# A helical minibinder against an Enterococcus flavodoxin domain-containing protein

A glutamate sits near the end of a short helix on the target, with binder arginines gathered around its side chain and backbone. The target is a flavodoxin domain-containing protein from Enterococcus, possibly one domain of it, and the binder is a 66-residue minibinder. All structures and binding effects here are computed predictions, and experiments might show something different.

Target sequence: MKTIIVYATNSGASFECAKLIQKELPACDLYNLETDSFNLQDYDRIILGAGVKNNTIYKPMRDFLKENLAVLLTKELALFICNGKPKSVEEILNKVFKPELREHALFAESFGGYKQHWLPLKEDQELRGIDIQKIEAAISLLKET

Starting binder: SRIVRRFRRRVRRSAPILREYARRQLGDSPEGEAFFQEDFAQYLKFAALNFRRRLREARAAAHEPS

In silico complex, binder last:
């Protein structure tokens, strides 16, 4: 199974999450949506991740989802967001991913995150970082499939 | 059941997306119809796997001790 991860990031959090996932998967390529060239058709599985600002995902990823909706529906798909406000996660997921896409995905999850102006994070901050437990669960699900 | 109704609804909503994509690529033609049918078969493969997984998860949750 050949996997591609495409991320769009403002703070770096979605890049960190994408790297953690890539490290655990065989035959997994990782691309920055804005700076890299890739072809989704070369892959069997697509993982997409984006940061959240103002209750929406980063615009390049919004446009990418719209432009590639049909292709995404014909591949195995997983979706994640990175946001610093964990209590609004379900509402944001429903808002940023169309039902057809979210229901198609193996998972659609928030892996936590941080805003750029919080860097460097202090150890005792509730919103300090990435939700490793959710990422590990996502990796396990990806390996089972 | 609710899971079955959601599955049918997602298939019904997704088919026009795939058909419009095929039309944009190859027009209203026999080649376009074949393209759509191949895409729809791929979509249904994943939709069925996802449906079976969600059904298993629902059954497991219903039998888990409190």
């Amino acid at each position: 199974m050949k996997t591609i991860i495409v991320y769009a990031t403002n703070s770096g959090a979605s890049f960190e999450c994408a790297k953690l996932i890539q490290k655990e998967l065989p035959a997994c390529d990782l691309y920055n949506l804005e700076t890299d060239s890739f072809n989704l058709q070369d892959y069997d599985r697509i993982i997409l991740g984006a940061g959240v600002k103002n209750n929406t995902i980063y615009k390049p990823m919004r446009d990418f989802l719209k432009e590639n909706l049909a292709v995404l529906l014909t591949k195995e798909l997983a979706l994640f967001i990175c946001n610093g406000k964990p209590k609004s996660v379900e509402e944001i997921l429903n808002k940023v991913f169309k039902p057809e896409l979210r229901e198609h995905a193996l998972f659609a999850e928030s892996f936590g995150g941080y805003k750029q102006h919080w860097l460097p994070l202090k150890e005792d901050q509730e919103l300090r970082g990435i939700d490793i437990q959710k990422i590990e669960a996502a990796i396990s699900l990806l390996k089972e499939t | 059941s609710r899971i079955v109704r959601r599955f049918r609804r997602r298939v019904r909503r997704s088919a026009p997306i795939l058909r419009e994509y095929a039309r944009r690529q190859l027009g209203d033609s026999p080649e376009g119809e074949a393209f759509f049918q191949e895409d729809f078969a791929q979509y249904l493969k994943f939709a069925a796997l996802n449906f079976r997984r969600r059904l298993r998860e629902a059954r497991a949750a219903a039998h888990e001790p409190s």

That glutamate is E103. In the starting model, binder R6 forms a salt bridge with it, while R10 and R54 hydrogen bond to its backbone. Further along binder helix 1, I17, L18 and Y21 cover a nonpolar patch formed by target L69, A70, V71 and L73. Binder helix 2 runs past target T74, K75 and E76 to the loop at A105 and L106.

Each design is made from the best one so far, called the baseline, and is compared with it.

## The surface from target T74 to E103

D39→M, in binder helix 2, is predicted to be beneficial. Aspartate and methionine both rest against target T74, while elsewhere binder R53 loses its hydrogen bond to the backbone of target L106. A flexible, uncharged side chain probably suits the threonine's methyl group better than a carboxylate, which is costly to shield from water. M39 enters the baseline.

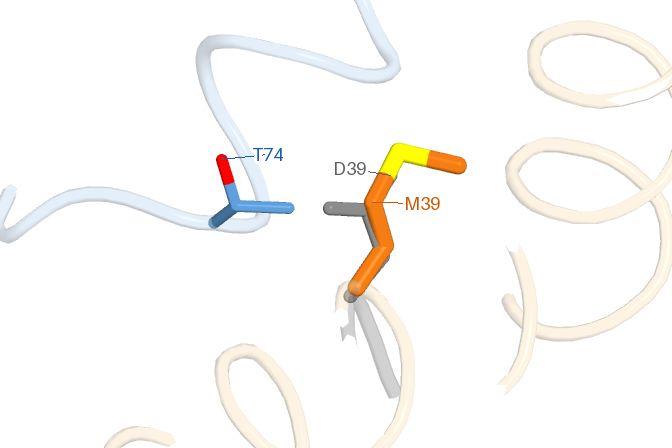
D39→M beside target T74, with the old side chain in gray, the new one in orange and the target in blue. In every panel, a dashed line is a polar contact in that particular model; a bond that most other predictions lack is treated as absent in the text.

With R10→E/S14→R/R54→H, computed binding goes down sharply. In the baseline, binder R10 lies against target E103 and H104 and hydrogen bonds to the histidine, S14 grazes target L73 and E100, and R54 bonds to the E103 backbone. The new design cannot be placed reliably. An acid near E103, a bulky residue at position 14 and a shorter donor at position 54 could each contribute. None is kept.

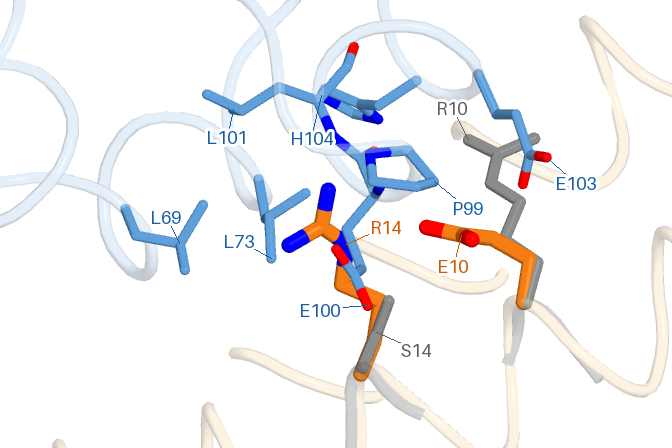
R10→E and S14→R overlaid on the baseline pose, near target L73, E100, E103 and H104.

I17→V/Y43→L/F46→L underperforms in silico by a wide margin. Binder I17 normally nestles among target L69, A70, L73 and E100. On helix 2, Y43 meets target L73, and F46 spans target T74, K75, E76 and H104. The replacements are all nonpolar but smaller, and no dependable pose emerges. Trimming both helices at once may leave too little bulk to fill the interface, and the baseline stands.

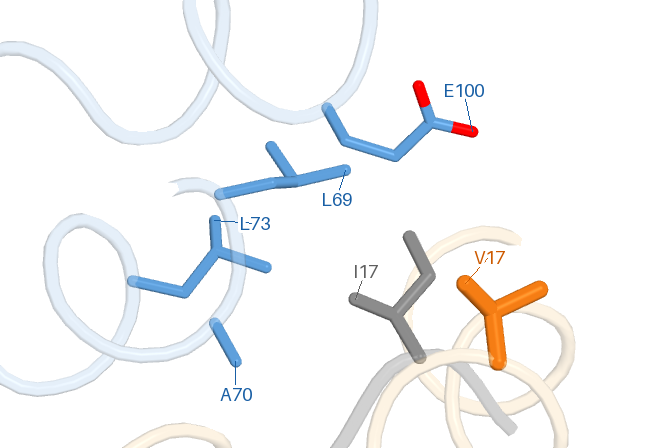
I17→V superimposed on the baseline pose, with target L69, A70, L73 and E100.

R10→N, in helix 1, is predicted to stabilize the complex. Asparagine stays against target E103 but gives up the arginine's packing and hydrogen bond with H104. The gains appear on helix 2: binder R54 adds a salt bridge to E103 and a hydrogen bond to the target A105 backbone, and binder R53 settles against target L106. A small neutral residue may leave R54 freer to pair with the glutamate. N10 is carried forward.

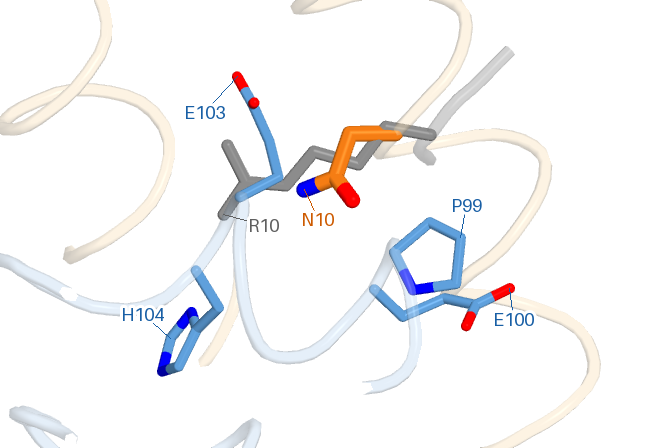
R10→N with target P99, E100, E103 and H104.

## The arginines around target E103 and L106

F46→H/R53→V/R54→D, all in helix 2, is predicted to be strongly deleterious. The changes replace the phenyl ring over target T74 to E76 and H104, shorten the side chain against target L106, and reverse the charge that pairs with target E103. The model finds no convincing placement. Aspartate at position 54 is a plausible cause, since it should repel E103 and its side chain cannot donate arginine's hydrogen bonds to the target backbone, but its effect is not isolated. The design is set aside.

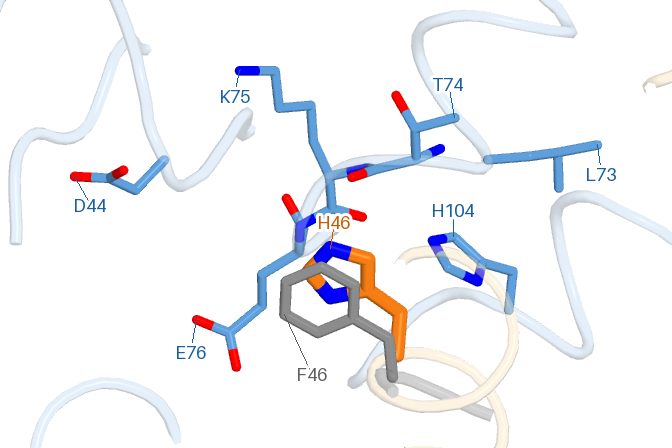
F46→H laid over the baseline pose, near target T74, K75, E76 and H104.

Computed binding falls steeply with R6→Y alone. In the baseline, this helix 1 arginine lies along target E103 and forms a salt bridge with it. With tyrosine, the binder adopts a different pose, in which Y6 only brushes target L119. This suggests that the charge pair helps fix the binder's orientation in a way a neutral ring cannot. R6 stays.

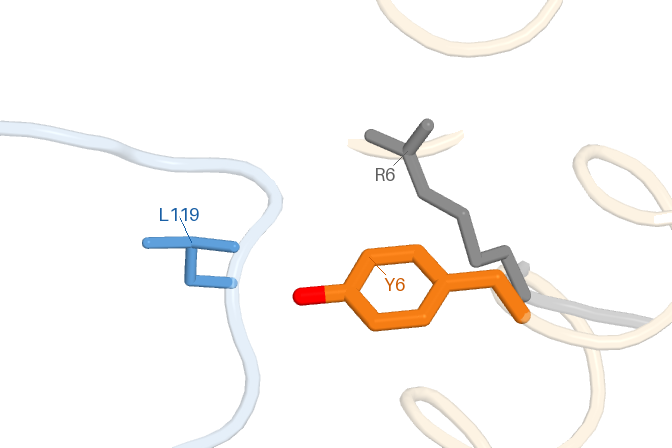
R6→Y near target L119, with the baseline binder laid onto the new pose.

N10→K/I17→V/R53→S is predicted to destabilize the complex severely. The baseline residues touch target E103, the patch around L73, and L106, respectively, and their replacements have no trustworthy pose to inspect. Lysine brings a long cation back to position 10, while valine and serine offer less packing surface. Both designs containing V17 fare badly, although each carries other changes that could be responsible. The baseline is unchanged.

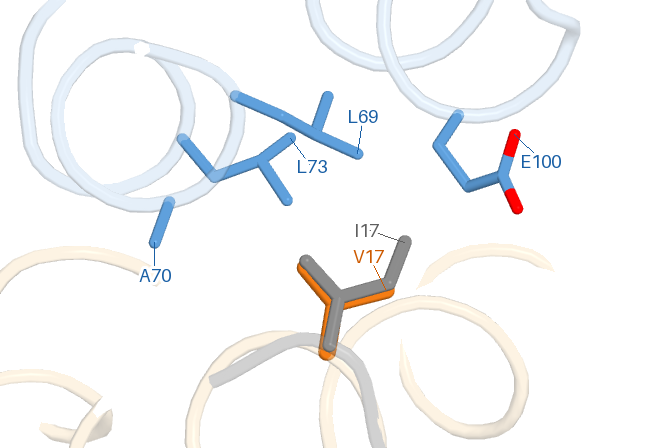
I17→V among target L69, A70, L73 and E100.

## Packing at target K75, E76 and the L73 patch

F35→L/F46→I/A48→R, in helix 2, outperforms the baseline in silico. Binder I46 keeps the phenylalanine's contacts with target K75, E76 and H104 but no longer reaches T74, and binder M39 now also meets target A70. Positions 35 and 48 make no consistent target contact before or after. The branched isoleucine may let the helix seat differently, or the other changes may act through the binder's own fold. All three pass into the baseline together.

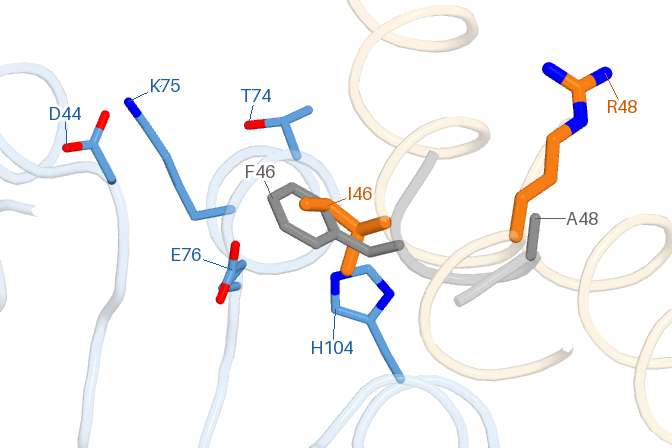
F46→I and A48→R with target T74, K75, E76 and H104.

For I17→E/Y43→T/I46→E, the predicted effect is strongly deleterious. Baseline I17 covers the target's nonpolar patch, Y43 lies against target L73 and H104, and I46 rests on target K75, E76 and H104. No reliable complex is obtained after the changes. The new glutamates would bring negative charge near target E100 and E76 while removing hydrophobic surface, and threonine lacks tyrosine's reach. Any of these could matter, and none is retained.

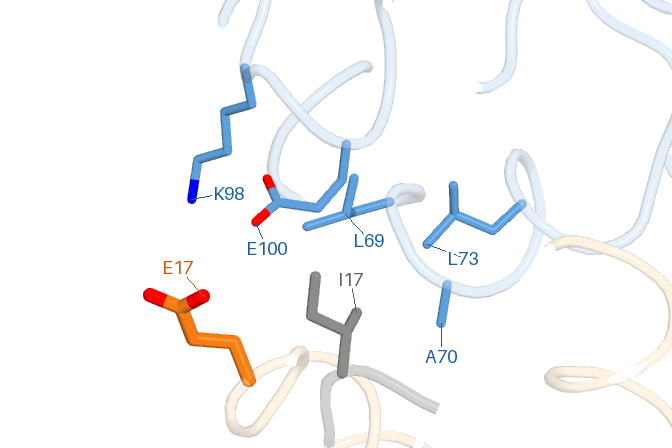
I17→E overlaid on the baseline pose, with target L69, A70, L73, K98 and E100.

## Around target E100 and T74

N10→D/S14→H/Q42→M underperforms in silico. Where serine makes only glancing contact, binder H14 packs against target L73 and E100 and hydrogen bonds to the E100 backbone. M42 keeps the contact with target T74. D10, however, puts a negative charge beside target E103, and binder R6 and R54 both lose their salt bridges to it, R6 its packing too, although R13 gains a bridge. Disturbing this charge network plausibly outweighs what the histidine adds. The baseline holds.

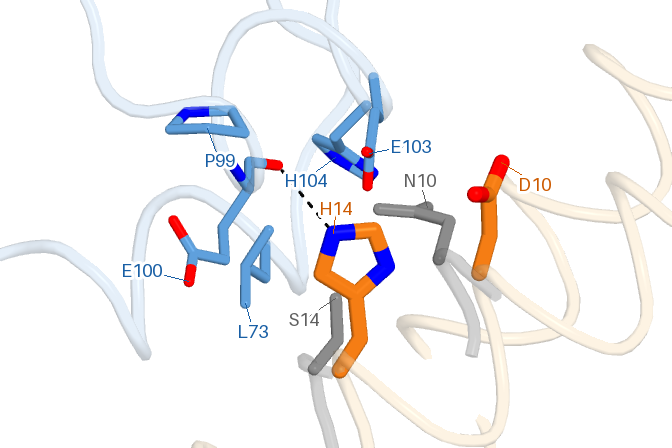
S14→H and N10→D near target L73, P99, E100, E103 and H104.

Q42→Y is predicted to be neutral. From helix 2, tyrosine leans on target T74 just as glutamine does, and binder R6 loses its packing against target E103. The larger ring finds no new partner, which may explain why it brings no advantage. Q42 remains.

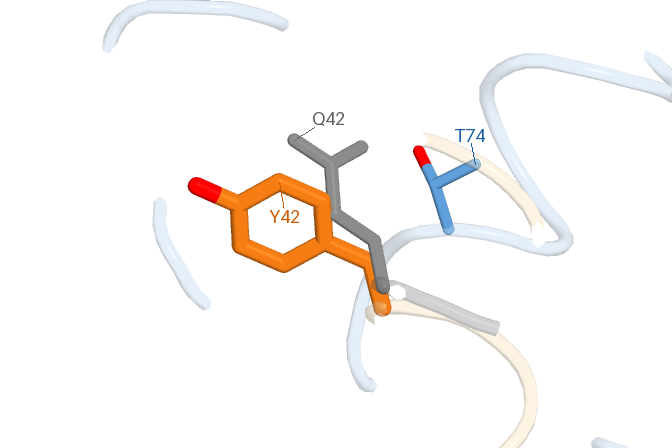
Q42→Y beside target T74.

Computed binding is about the same with F7→H/P16→A/Q42→I. In helix 1, H7 skims target E103, where phenylalanine has no lasting contact, and position 16 stays off the target. I42 still meets target T74. Binder N10 picks up contact with target E100, while L18 loses contact with target L73. Position 42 appears to accept quite different side chains, and the changes are not adopted.

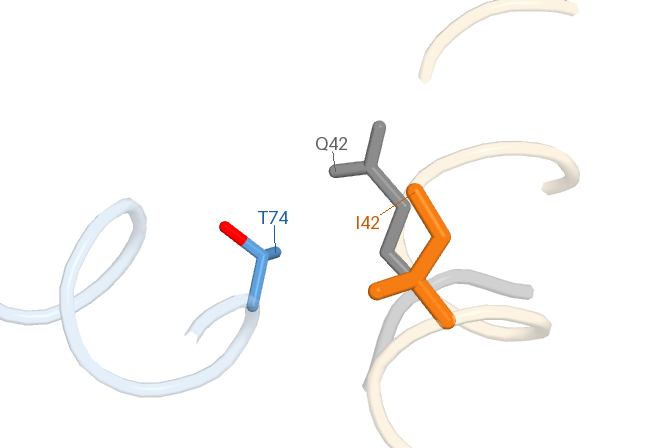
Q42→I next to target T74.

## Beside target L106 and E100

R53→F performs on a par with the baseline in silico. The helix 2 arginine packs against target L106, and phenylalanine keeps that contact while also reaching target L141. Nonpolar surface, from either an arginine's stem or a ring, seems sufficient here without a positive charge. The added contact brings no clear benefit, so R53 stays.

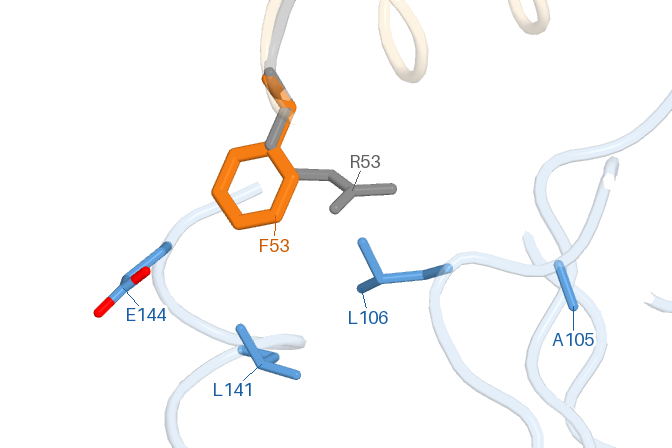
R53→F with target A105, L106, L141 and E144.

R13→Y, in helix 1, leaves predicted stability essentially unchanged. Both side chains lie against target E100. The baseline arginine makes no salt bridge there, which may be why its charge can be traded for an aromatic ring, unlike that of binder R6. The baseline keeps R13.

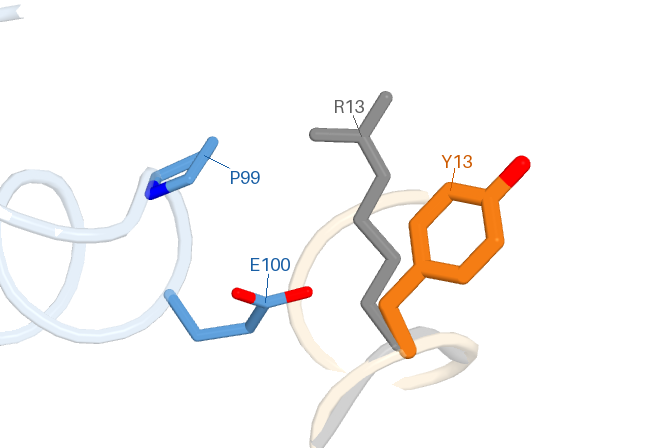
R13→Y beside target P99 and E100.

With S14→M/Y21→F/Q42→M, computed binding goes down. Binder M14 presses against target L73 and E100, F21 keeps the contact with target A70, and M42 keeps that with T74. Binder N10 gains packing and R13 a salt bridge at E100, but I17 loses A70 and L73, and R6 no longer packs against target E103. The larger residue at position 14 may crowd I17 off its patch. That remains uncertain, especially as M42 also appears in another underperforming design. The baseline is retained.

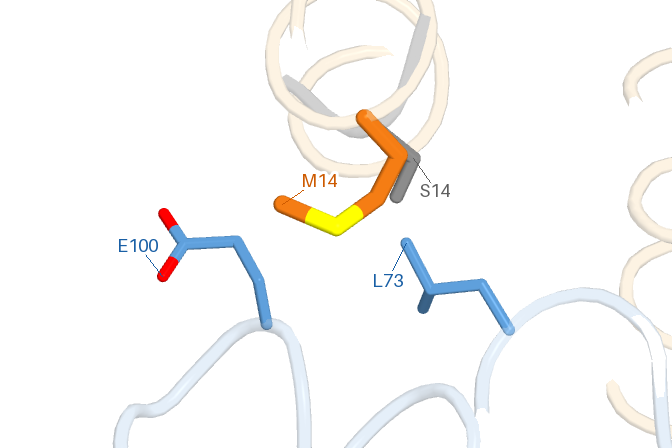
S14→M with target L73 and E100.

## Along binder helix 2

K45→R is predicted to have a neutral effect. Lysine has no persistent contact with the target, and arginine only just reaches target E76. The charge is conserved and no salt bridge appears, consistent with a peripheral position. K45 is kept.

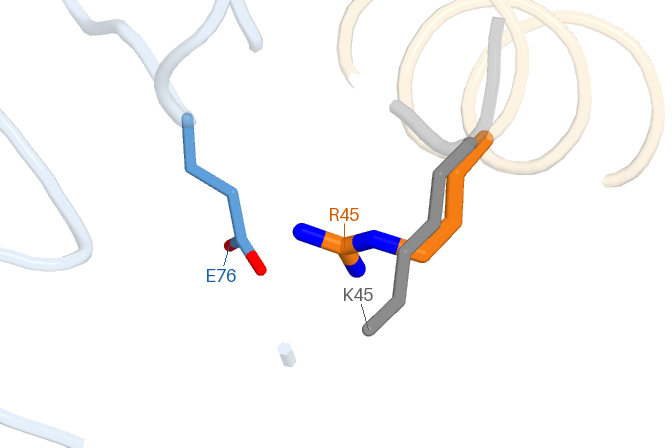
K45→R near target E76.

H63→G roughly matches the baseline in silico. The position lies near the binder's C terminus, and neither residue engages the target. Glycine usually weakens a helix, but it probably costs little so close to the end of the chain. H63 remains.

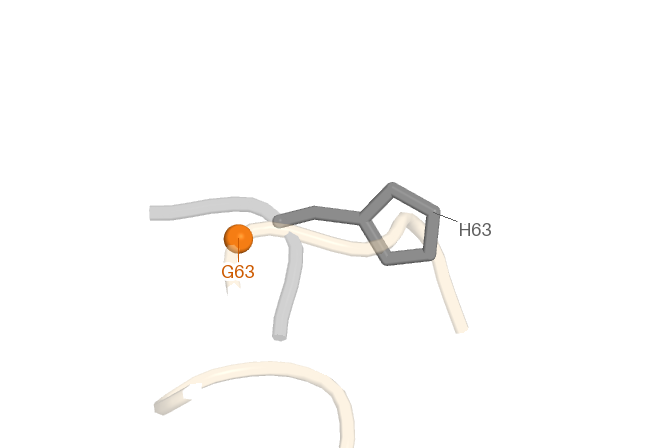
H63→G, with no target residue close enough to be drawn.

Y43→E is predicted to destabilize the complex greatly. The baseline tyrosine packs against target L73 and H104, and with glutamate the binder has no well-defined position on the target. As the only change, it shows that position 43 is sensitive in the model. The likely reason is that a broad ring covers the leucine and histidine well, whereas a carboxylate loses that packing and resists burial. Y43 stays.

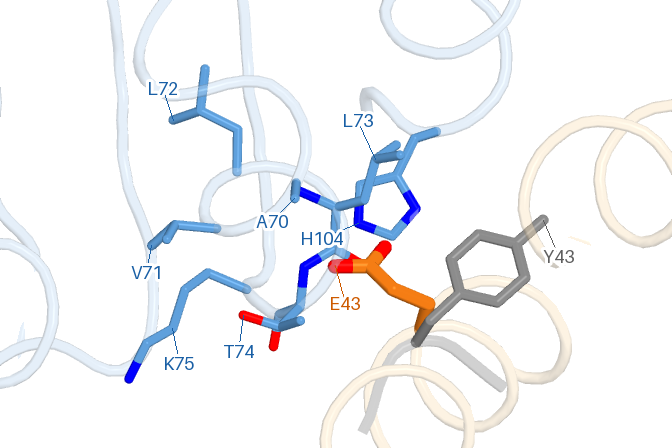
Y43→E superimposed on the baseline pose, with target residues including L73, T74 and H104.

## The whole interface

The best design carries R10→N/F35→L/D39→M/F46→I/A48→R. It far outperforms the starting binder in silico, and its interface is predicted with confidence.

Final binder: SRIVRRFRRNVRRSAPILREYARRQLGDSPEGEALFQEMFAQYLKIARLNFRRRLREARAAAHEPS

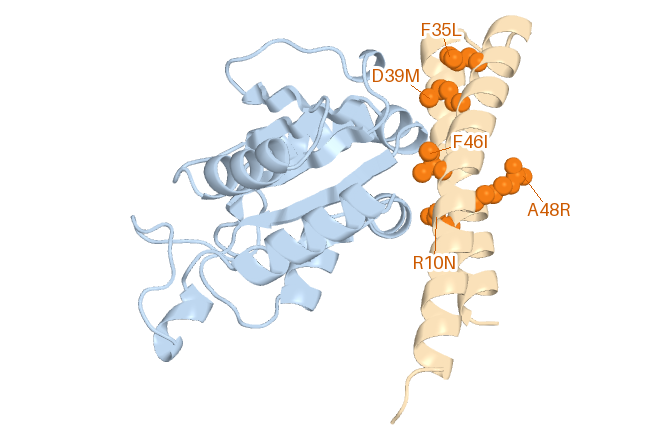
The whole final complex, with the target in pale blue, the binder in pale orange and the side chains that differ from the start as orange spheres.

Around target E103, the predictions favor arginines at binder positions 6 and 54, with a small neutral residue such as asparagine at position 10. The evidence for R6 and N10 comes from single changes, while that for R54 rests on its contacts and on combined changes. Binder N50 adds a hydrogen bond to the target H104 backbone but is never varied.

From target L69 to E76 and across to H104, the models favor uncharged packing: I17, L18 and Y21 on binder helix 1, and M39, Y43 and I46 on helix 2. Methionine over aspartate at 39 and tyrosine over glutamate at 43 are the preferences tested in isolation. Binder positions 13, 42, 45, 53 and 63 each accept at least one substitution with little computed effect.

The predictions disfavor an acid at binder position 43 and the exchange of R6 for tyrosine. With less certainty, because the changes come in groups, they also disfavor acids at positions 10, 17, 46 and 54, bulky residues at position 14, and shrinking several packing side chains at once.